# Mutating a helical minibinder against a bacterial EndoU domain

The starting design was a 71-residue minibinder with three helices, modelled against a bacterial EndoU nuclease domain-containing protein. All structures and binding effects described here were computed, and none was measured.

Target sequence: MVHNAGSNYSTSRVPHRTKPRIEEGNLNEGWKHIDARHVTGNHPKGSGDLFPSGTTRKQIEDAAQIVVKKGTRISDPSKRIQTFEKVIKVNGRRDLVRVIVDADDFNRVITIFPVRGGG

Starting binder sequence: MSRREREERLTAIMREYRRFIEENPDSKSGEIARSMLDLLAMVLRRGGSSDIRSYAEPGSDLLDYLREKAA

Folding the sequences together gives this model.
């Protein structure tokens, strides 16, 4: 029986390389944000850098896992917001892919995006 | 967009983070904002022009999220 049955933890902190989780979210974080900014590009505030046309949620979830588990950390490891990056192939295209997570909220994915060159 | 323009944009976003933190000093949203501000500061200090550009949108979007949670 795990000791946390009492739910008295002061934080939901996880090891930073823990499998990240993408929740439905809203237009500012989570899947709906990622989809609007980086898949369809129809976000009210404009498109961000886009994954290849037809990229699925599953492919993005798999990419997030690879980047968090195997990517280079570019954040201060003492802080709750962690970001990792790695050059990976997503839906047939190699990009530098960057993931931002809240490690004090079970590695919830804030966003994930390809960094398109030149810009 | 020049490196200077990219730096100015990121700096403006960081200013908005400081304001949010001042308005939400003892909250989970404020803690998240402080952590993201620290990341943006490091990017501005140590990043290349492309890094500075690529973090502006995520920085602005996370702040919008935090404002929604705080509302």
């Amino acid at each position: 029986m795990v000791h946390n049955a009492g739910s008295n933890y002061s934080t939901s902190r996880v090891p930073h390389r823990t499998k990240p989780r993408i929740e439905e979210g809203n237009l500012n974080e989570g899947w709906k944000h990622i989809d609007a900014r980086h898949v369809t590009g129809n976000h009210p505030k404009g498109s961000g850098d886009l994954f290849p046309s037809g990229t699925t949620r599953k492919q993005i979830e798999d990419a997030a896992q690879i980047v968090v588990k195997k990517g280079t950390r570019i954040s201060d490891p003492s802080k709750r917001i962690q970001t990792f990056e790695k050059v990976i192939k997503v839906n047939g295209r190699r990009d530098l892919v960057r993931v931002i997570v809240d490690a004090d909220d079970f590695n919830r994915v804030i966003t994930i995006f390809p960094v398109r060159g030149g810009g | 967009m020049s490196r200077r323009e990219r730096e100015e944009r990121l700096t403006a976003i960081m200013r908005e983070y400081r304001r949010f933190i001042e308005e939400n000093p003892d909250s989970k949203s404020g803690e998240i904002a402080r952590s993201m501000l620290d990341l943006l500061a490091m990017v501005l200090r140590r990043g290349g022009s492309s890094d500075i550009r690529s973090y502006a949108e995520p920085g602005s979007d996370l702040l919008d999220y935090l404002r929604e949670k705080a509302a």

Helices 2 and 3 formed the interface. Helix 2 lay against the target's Ile74, Ile81 and Thr83, with salt bridges to its Lys79 and Arg80. Helix 3 set Pro58 and Leu62 against the target's Phe113 and Ile110, and its acidic side chains paired with the target's Arg37, Lys45 and Arg98. This design was the first baseline, meaning the best design so far, from which each mutant was made and against which it was judged.

## Y55W and P58I

With Y55W and P58I in helix 3, predicted affinity fell sharply. Tyr55 had hydrogen-bonded to target Thr83, whereas tryptophan, which has no hydroxyl, only rested against Thr83, Arg98 and Ile100. Ile58 reached beyond target Phe113 to Ile100 and Thr111, but binder Ser54 lost its hydrogen bond to target Arg98. Wider nonpolar contact apparently did not make up for the lost polar bonds.

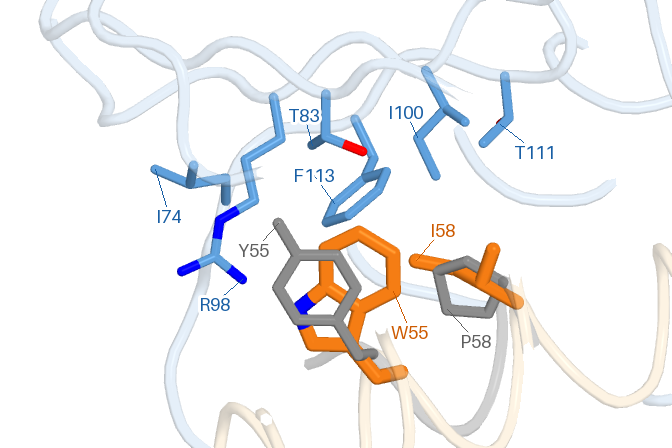
Y55W and P58I near target Thr83, Arg98, Ile100 and Phe113, with old side chains gray, new ones orange and target residues blue. Here and below, any dashes link polar atoms that lie close in one sampled model; the text counts only contacts that most of the models share.

## E22R and E68L

E22R in helix 1 and E68L in helix 3 improved the modelled interface. Neither glutamate nor arginine at position 22 kept contact with the target. Leu68 gave up glutamate's hydrogen bond to target Asn28, while binder Asp61 gained a backbone hydrogen bond with that residue and binder Tyr65 met target Asn26. The benefit may therefore have been indirect. Both mutations entered the baseline.

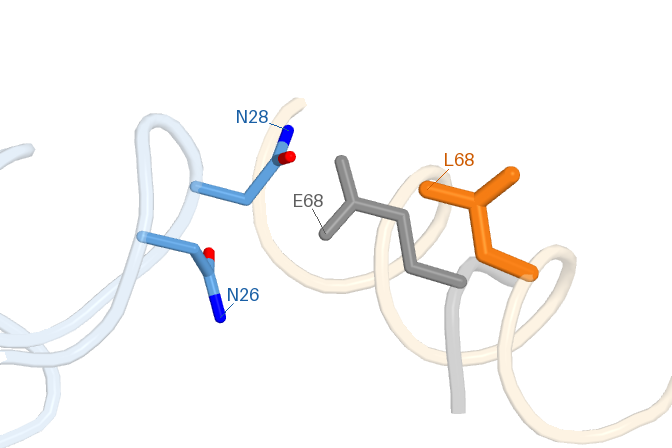
E68L beside target Asn26 and Asn28.

## M42V and D64Y

The pair M42V and D64Y was expected to hurt binding badly, and the mutant could not be placed reliably on the target. In the baseline, Met42 in helix 2 touched target Ile74, and Asp64 in helix 3 paired with target Lys45. Valine's shorter reach and tyrosine's lack of charge were both plausible causes.

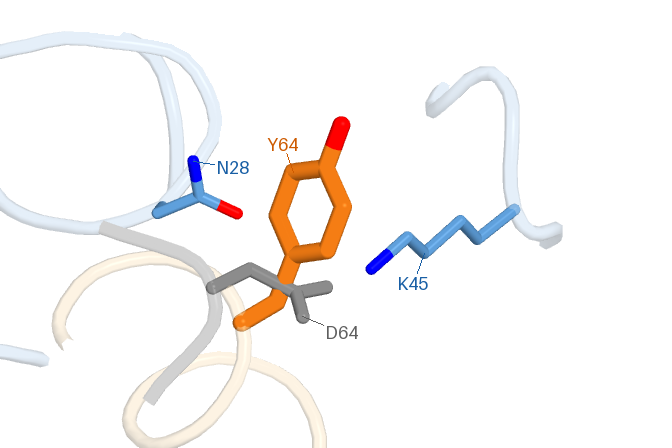
D64Y with target Asn28 and Lys45.

## R6F and S27R

After R6F in helix 1 and S27R in a loop, the modelled interface deteriorated severely. Arg6 had only grazed target Gly118 and Gly119, and neither new side chain found a lasting partner. Yet the binder shifted, so that its Glu31 and Ser35 lost their bonds to target Arg80 and its Leu39 left target Ser75. Contacts at the mutated sites did not explain the shift.

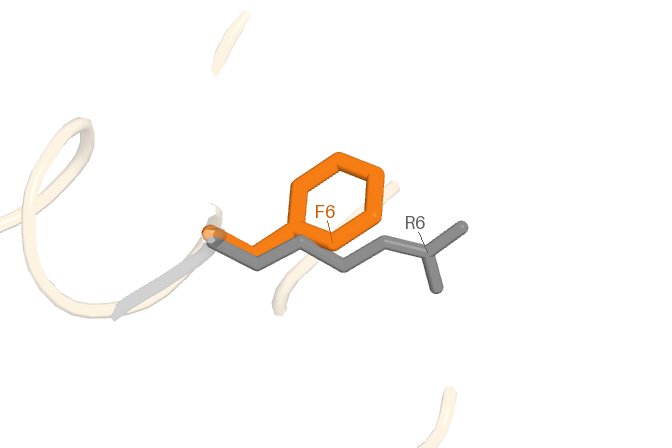
R6F, with the old binder laid onto the new pose and no target residue close enough to draw.

## E31R and P58L

E31R and P58L brought a steep fall in predicted affinity, and no dependable binding arrangement emerged. Glu31 in helix 2 had formed a salt bridge with target Arg80, so arginine would put positive charges face to face. Pro58 had fitted against target Ile100, Thr111 and Phe113, where leucine may have been too bulky or changed the local backbone shape.

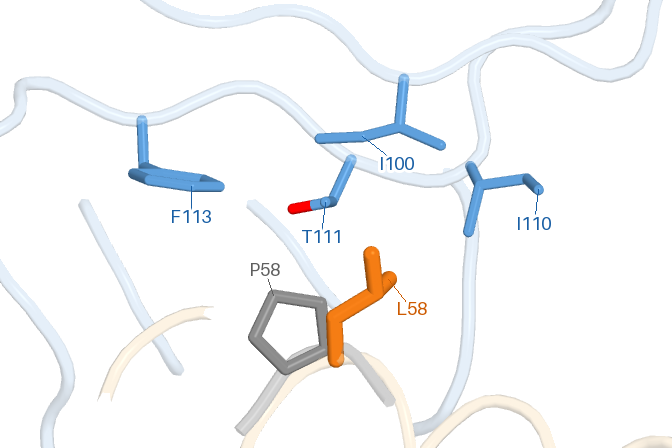
P58L among target Ile100, Ile110, Thr111 and Phe113.

## L62I and Y65F

The helix 3 mutations L62I and Y65F were expected to hurt greatly, leaving the binder's position uncertain. Leu62 had leaned on target Ile110, and Tyr65 on target Asn26, Asn28 and Glu29. Isoleucine branches nearer the backbone and suits a helix less well, while phenylalanine offers no hydroxyl to a polar loop. Either small difference could have mattered.

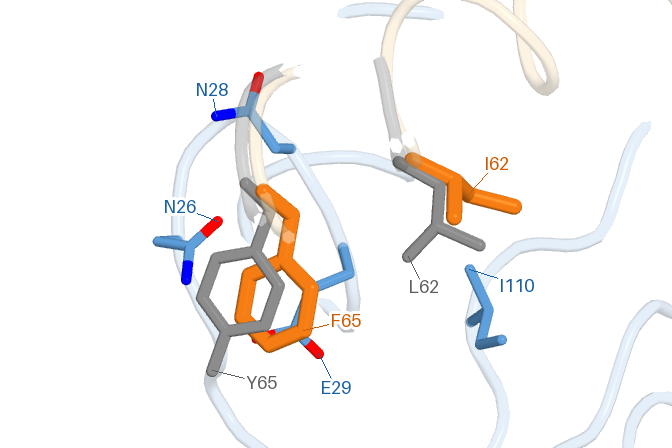
L62I and Y65F with target Asn26, Asn28, Glu29 and Ile110.

## L39V and P58Y

For the mutant carrying L39V and P58Y, predicted affinity dropped far below the baseline, with no trustworthy model of the complex. Leu39 in helix 2 had reached target Ser75 and Thr83, which valine might not manage. A tyrosine ring may also have crowded the surface of target Ile100, Thr111 and Phe113, where the compact proline had sat.

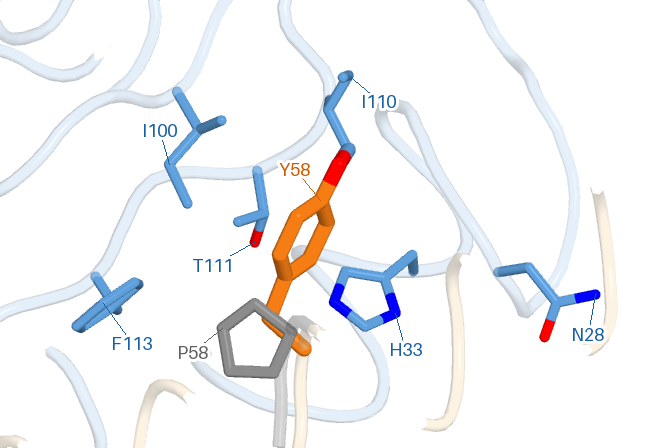
P58Y near target His33, Ile100, Thr111 and Phe113.

## E31M and D61H

Combining E31M with D61H made the modelled interface deteriorate so far that its geometry was unreliable. Each mutation removed an acid from a salt bridge, Glu31 from target Arg80 and Asp61 from target Arg37. Asp61, in helix 3, had also contacted target His33 and Asn28. Lost charge pairing was a likely cause, though the two effects could not be separated.

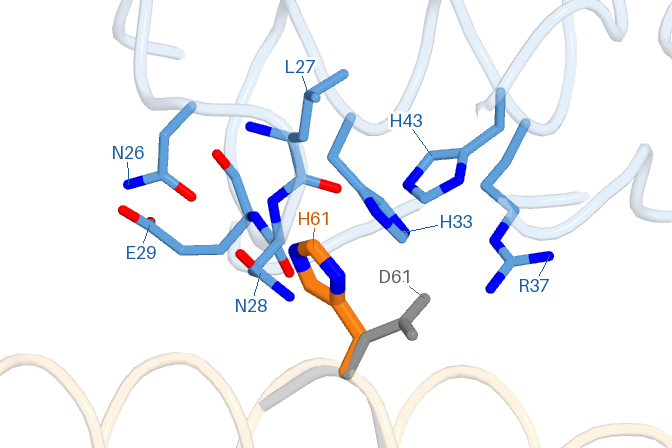
D61H, with the mutant laid onto the baseline pose, near target Asn28, His33 and Arg37.

## R6L and D51A

R6L together with D51A was expected to hurt severely, and the binder found no convincing seat. Arg6 had made only glancing contact with the target's terminal glycines, whereas Asp51 in helix 3 had held a salt bridge to target Arg98. Alanine cannot replace that bridge, but the earlier mutant lacking Arg6 had also fared poorly, so both mutations remained suspect.

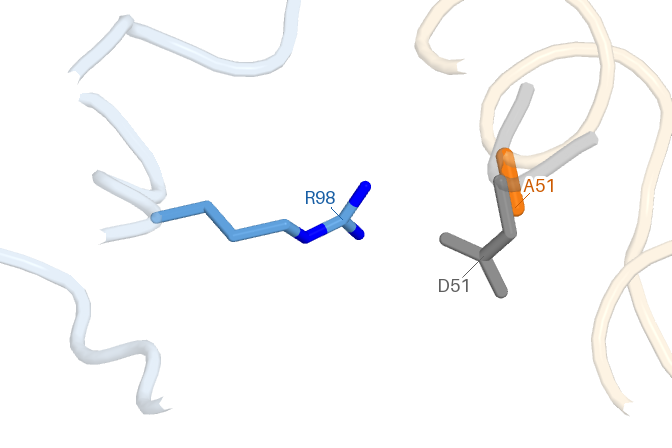
D51A opposite target Arg98.

## E8R and S60D

With E8R in helix 1 and S60D in helix 3, predicted affinity rose. Position 8 had no stable target partner before or after. Ser60 had none either, but Asp60 formed a salt bridge to target Lys45, as did binder Asp61. Gathering acids around this lysine probably outweighed the losses, which included binder Asp38 giving up its bridge to target Lys79 and approaching the like-charged Asp76. Both mutations were carried forward.

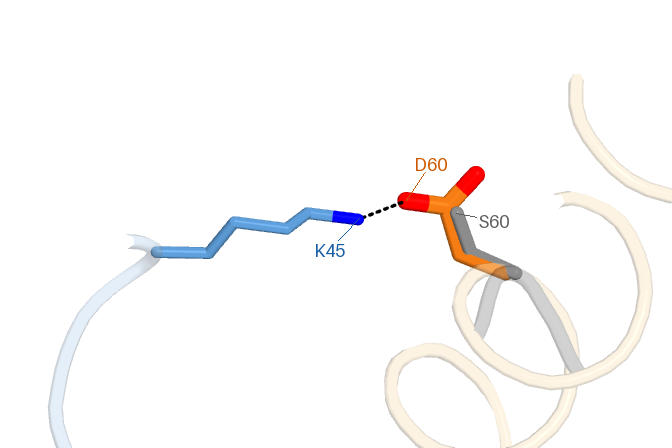
S60D next to target Lys45.

## Y55W and E57R

Under Y55W and E57R, the modelled interface deteriorated markedly. Trp55 spread onto target Ile74 and Phe113 but again lacked the hydrogen bond to Thr83. In the same helix, Glu57 had paired with target Arg37. Arg57 found a hydrogen bond to the backbone of target Lys45, but it brought positive charge close to Arg37, probably turning attraction into repulsion.

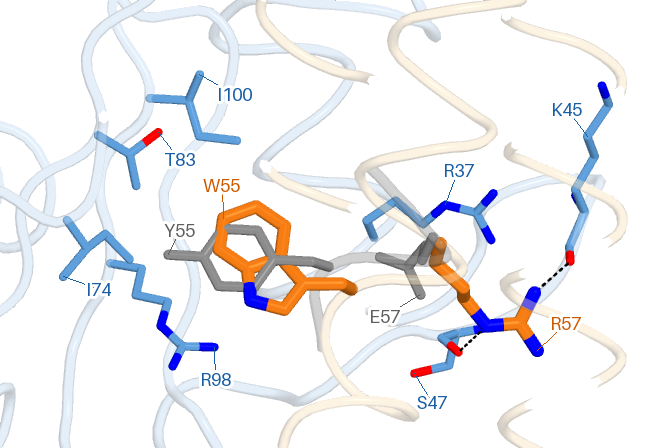
Y55W and E57R with target Arg37, Lys45, Ile74, Thr83 and Arg98.

## S35D and D51E

S35D and D51E sent predicted affinity down steeply. Ser35 in helix 2 had hydrogen-bonded to the backbone of target Arg80 and Ile81, and aspartate kept only the Arg80 bond. Glu51 retained aspartate's charge yet scarcely met target Arg98, suggesting that this salt bridge depended on side-chain length. Binder Asp38 regained its bridge to target Lys79, but target Thr83 lost its contact with binder Leu39 and its hydrogen bond to Tyr55.

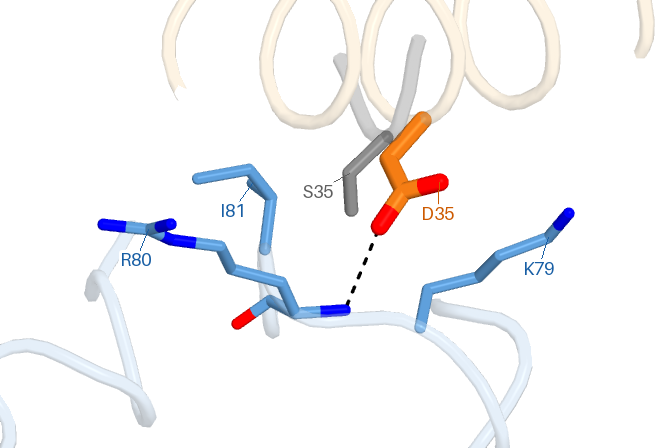
S35D alongside target Lys79, Arg80 and Ile81.

## D38H and E57Y

The D38H and E57Y mutations were expected to hurt heavily, and no reliable complex resulted. Asp38 in helix 2 had lain against target Lys79 and near Asp76, so removing its charge need not have been costly. Losing the salt bridge from Glu57 to target Arg37 seemed the likelier cause, although histidine may have fitted poorly too.

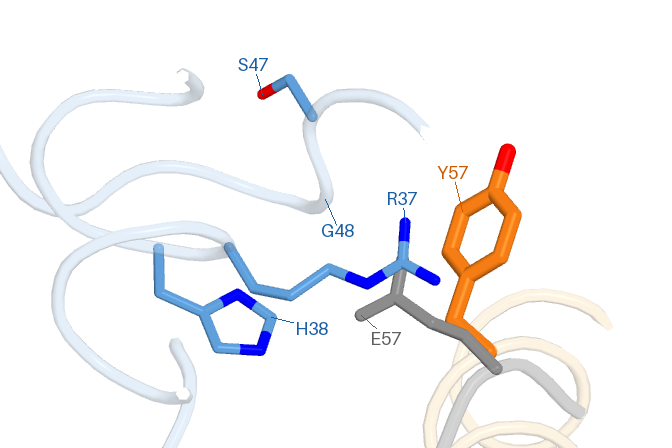
E57Y near target Arg37, His38, Ser47 and Gly48.

## R53Y and E57D

When R53Y and E57D were introduced into helix 3, predicted affinity plunged and the binding mode became unclear. Arg53 had paired with target Asp49 and hydrogen-bonded to the backbone of target Arg116, a combination that neutral tyrosine cannot supply. Asp57 stayed acidic but may have been too short to engage target Arg37 as glutamate had.

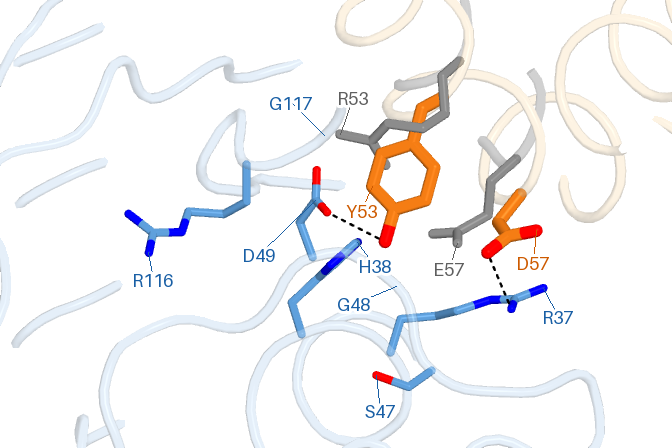
R53Y and E57D with target Arg37, Asp49 and Arg116.

## S35I and E57S

S35I with E57S caused a major deterioration of the modelled interface, whose contacts could no longer be trusted. Isoleucine put a branched hydrocarbon where the Ser35 hydroxyl had faced the backbone of target Arg80 and Ile81. Ser57 had neither the charge nor the length that glutamate had offered target Arg37. Both losses may have contributed.

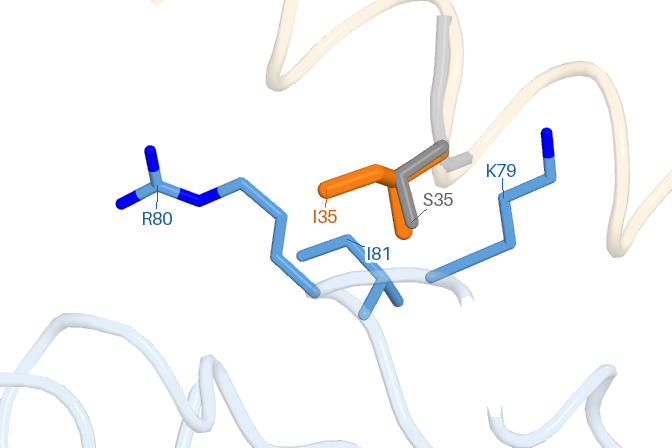
S35I, with the mutant laid onto the baseline pose, beside target Lys79, Arg80 and Ile81.

## D38A and Y65S

The pair D38A and Y65S was expected to help binding. Ala38 hardly reached target Lys79, but it removed a negative charge from beside target Asp76. Where Tyr65 had only rested on the target loop, Ser65 hydrogen-bonded to its Asn26 and Glu29.

Elsewhere, binder Met42 gained contact with target Ile74, and binder Lys69 paired with target Glu29, though close to the positive Arg108. Binder Asp61 lost its backbone hydrogen bond with target Asn28. Relief at position 38 and new polar bonds could each explain the gain, and both mutations joined the baseline.

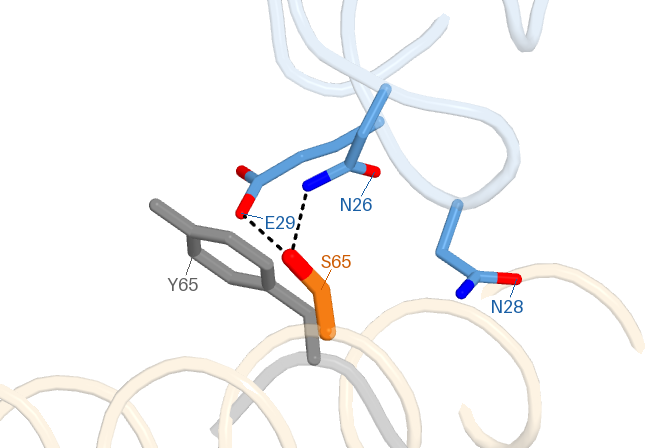
Y65S facing target Asn26, Asn28 and Glu29.

## Y55T and S65N

Following Y55T and S65N, predicted affinity fell drastically, and the binder had no well-defined placement. Threonine has a hydroxyl but was probably too short to bond with target Thr83 or cover Arg98 and Ile100 as Tyr55 had. Asparagine is polar, but its larger amide may not have reproduced serine's bonds to target Asn26 and Glu29.

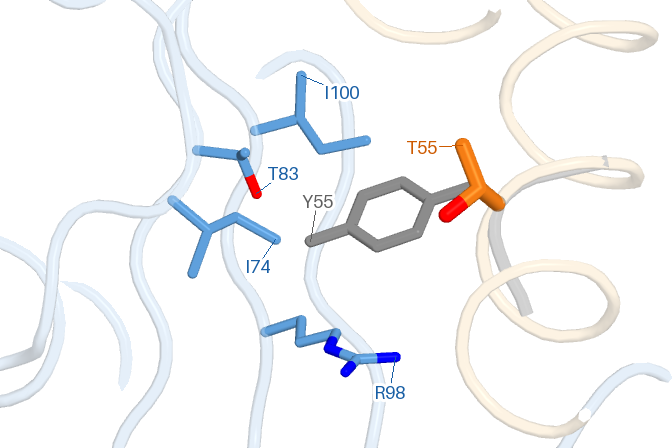
Y55T, with the mutant laid onto the baseline pose, near target Ile74, Thr83, Arg98 and Ile100.

## The final design

The best design carried E8R, E22R, D38A, S60D, Y65S and E68L. Its predicted affinity was far above that of the start, and its interface was modelled with confidence. Binder Arg6 now hydrogen-bonded to the backbone of target Gly118 and Gly119.

Final binder sequence: MSRRERERRLTAIMREYRRFIRENPDSKSGEIARSMLALLAMVLRRGGSSDIRSYAEPGDDLLDSLRLKAA

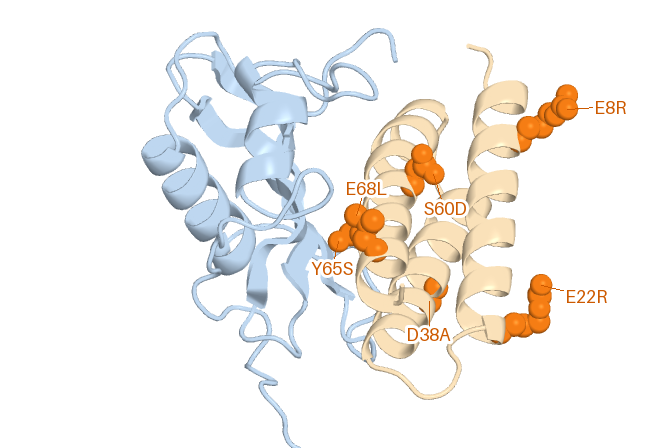
The whole final complex, with the target pale blue, the binder pale orange and side chains that differ from the start as orange spheres.

## What this target wants from a binder

Because mutations came in pairs, preferences at single positions remained inferences. Above all, the predictions favored binder acids facing the target's basic residues: Glu31 at Arg80, Asp51 at Arg98, Glu57 and Asp61 at Arg37, and Asp60, Asp61 and Asp64 around Lys45. Binder Arg53 and Lys69 supplied the opposite charge for target Asp49 and Glu29.

They also favored well-placed hydroxyls, with Ser35 against the backbone of target Arg80 and Ile81, Ser65 at target Asn26 and Glu29, and Tyr55 reaching target Thr83. Nonpolar contact came from the binder's Ile32, Leu39, Met42, Leu62 and compact Pro58, while a small neutral residue suited position 38, near target Asp76.

The predictions argued against removing or reversing the charges in these pairs, enlarging binder positions 35, 55 or 58, and shortening positions 39, 42 or 55. Even mutants with conservative swaps, such as aspartate for glutamate or isoleucine for leucine, fared poorly, suggesting that side-chain length and shape mattered alongside chemical class.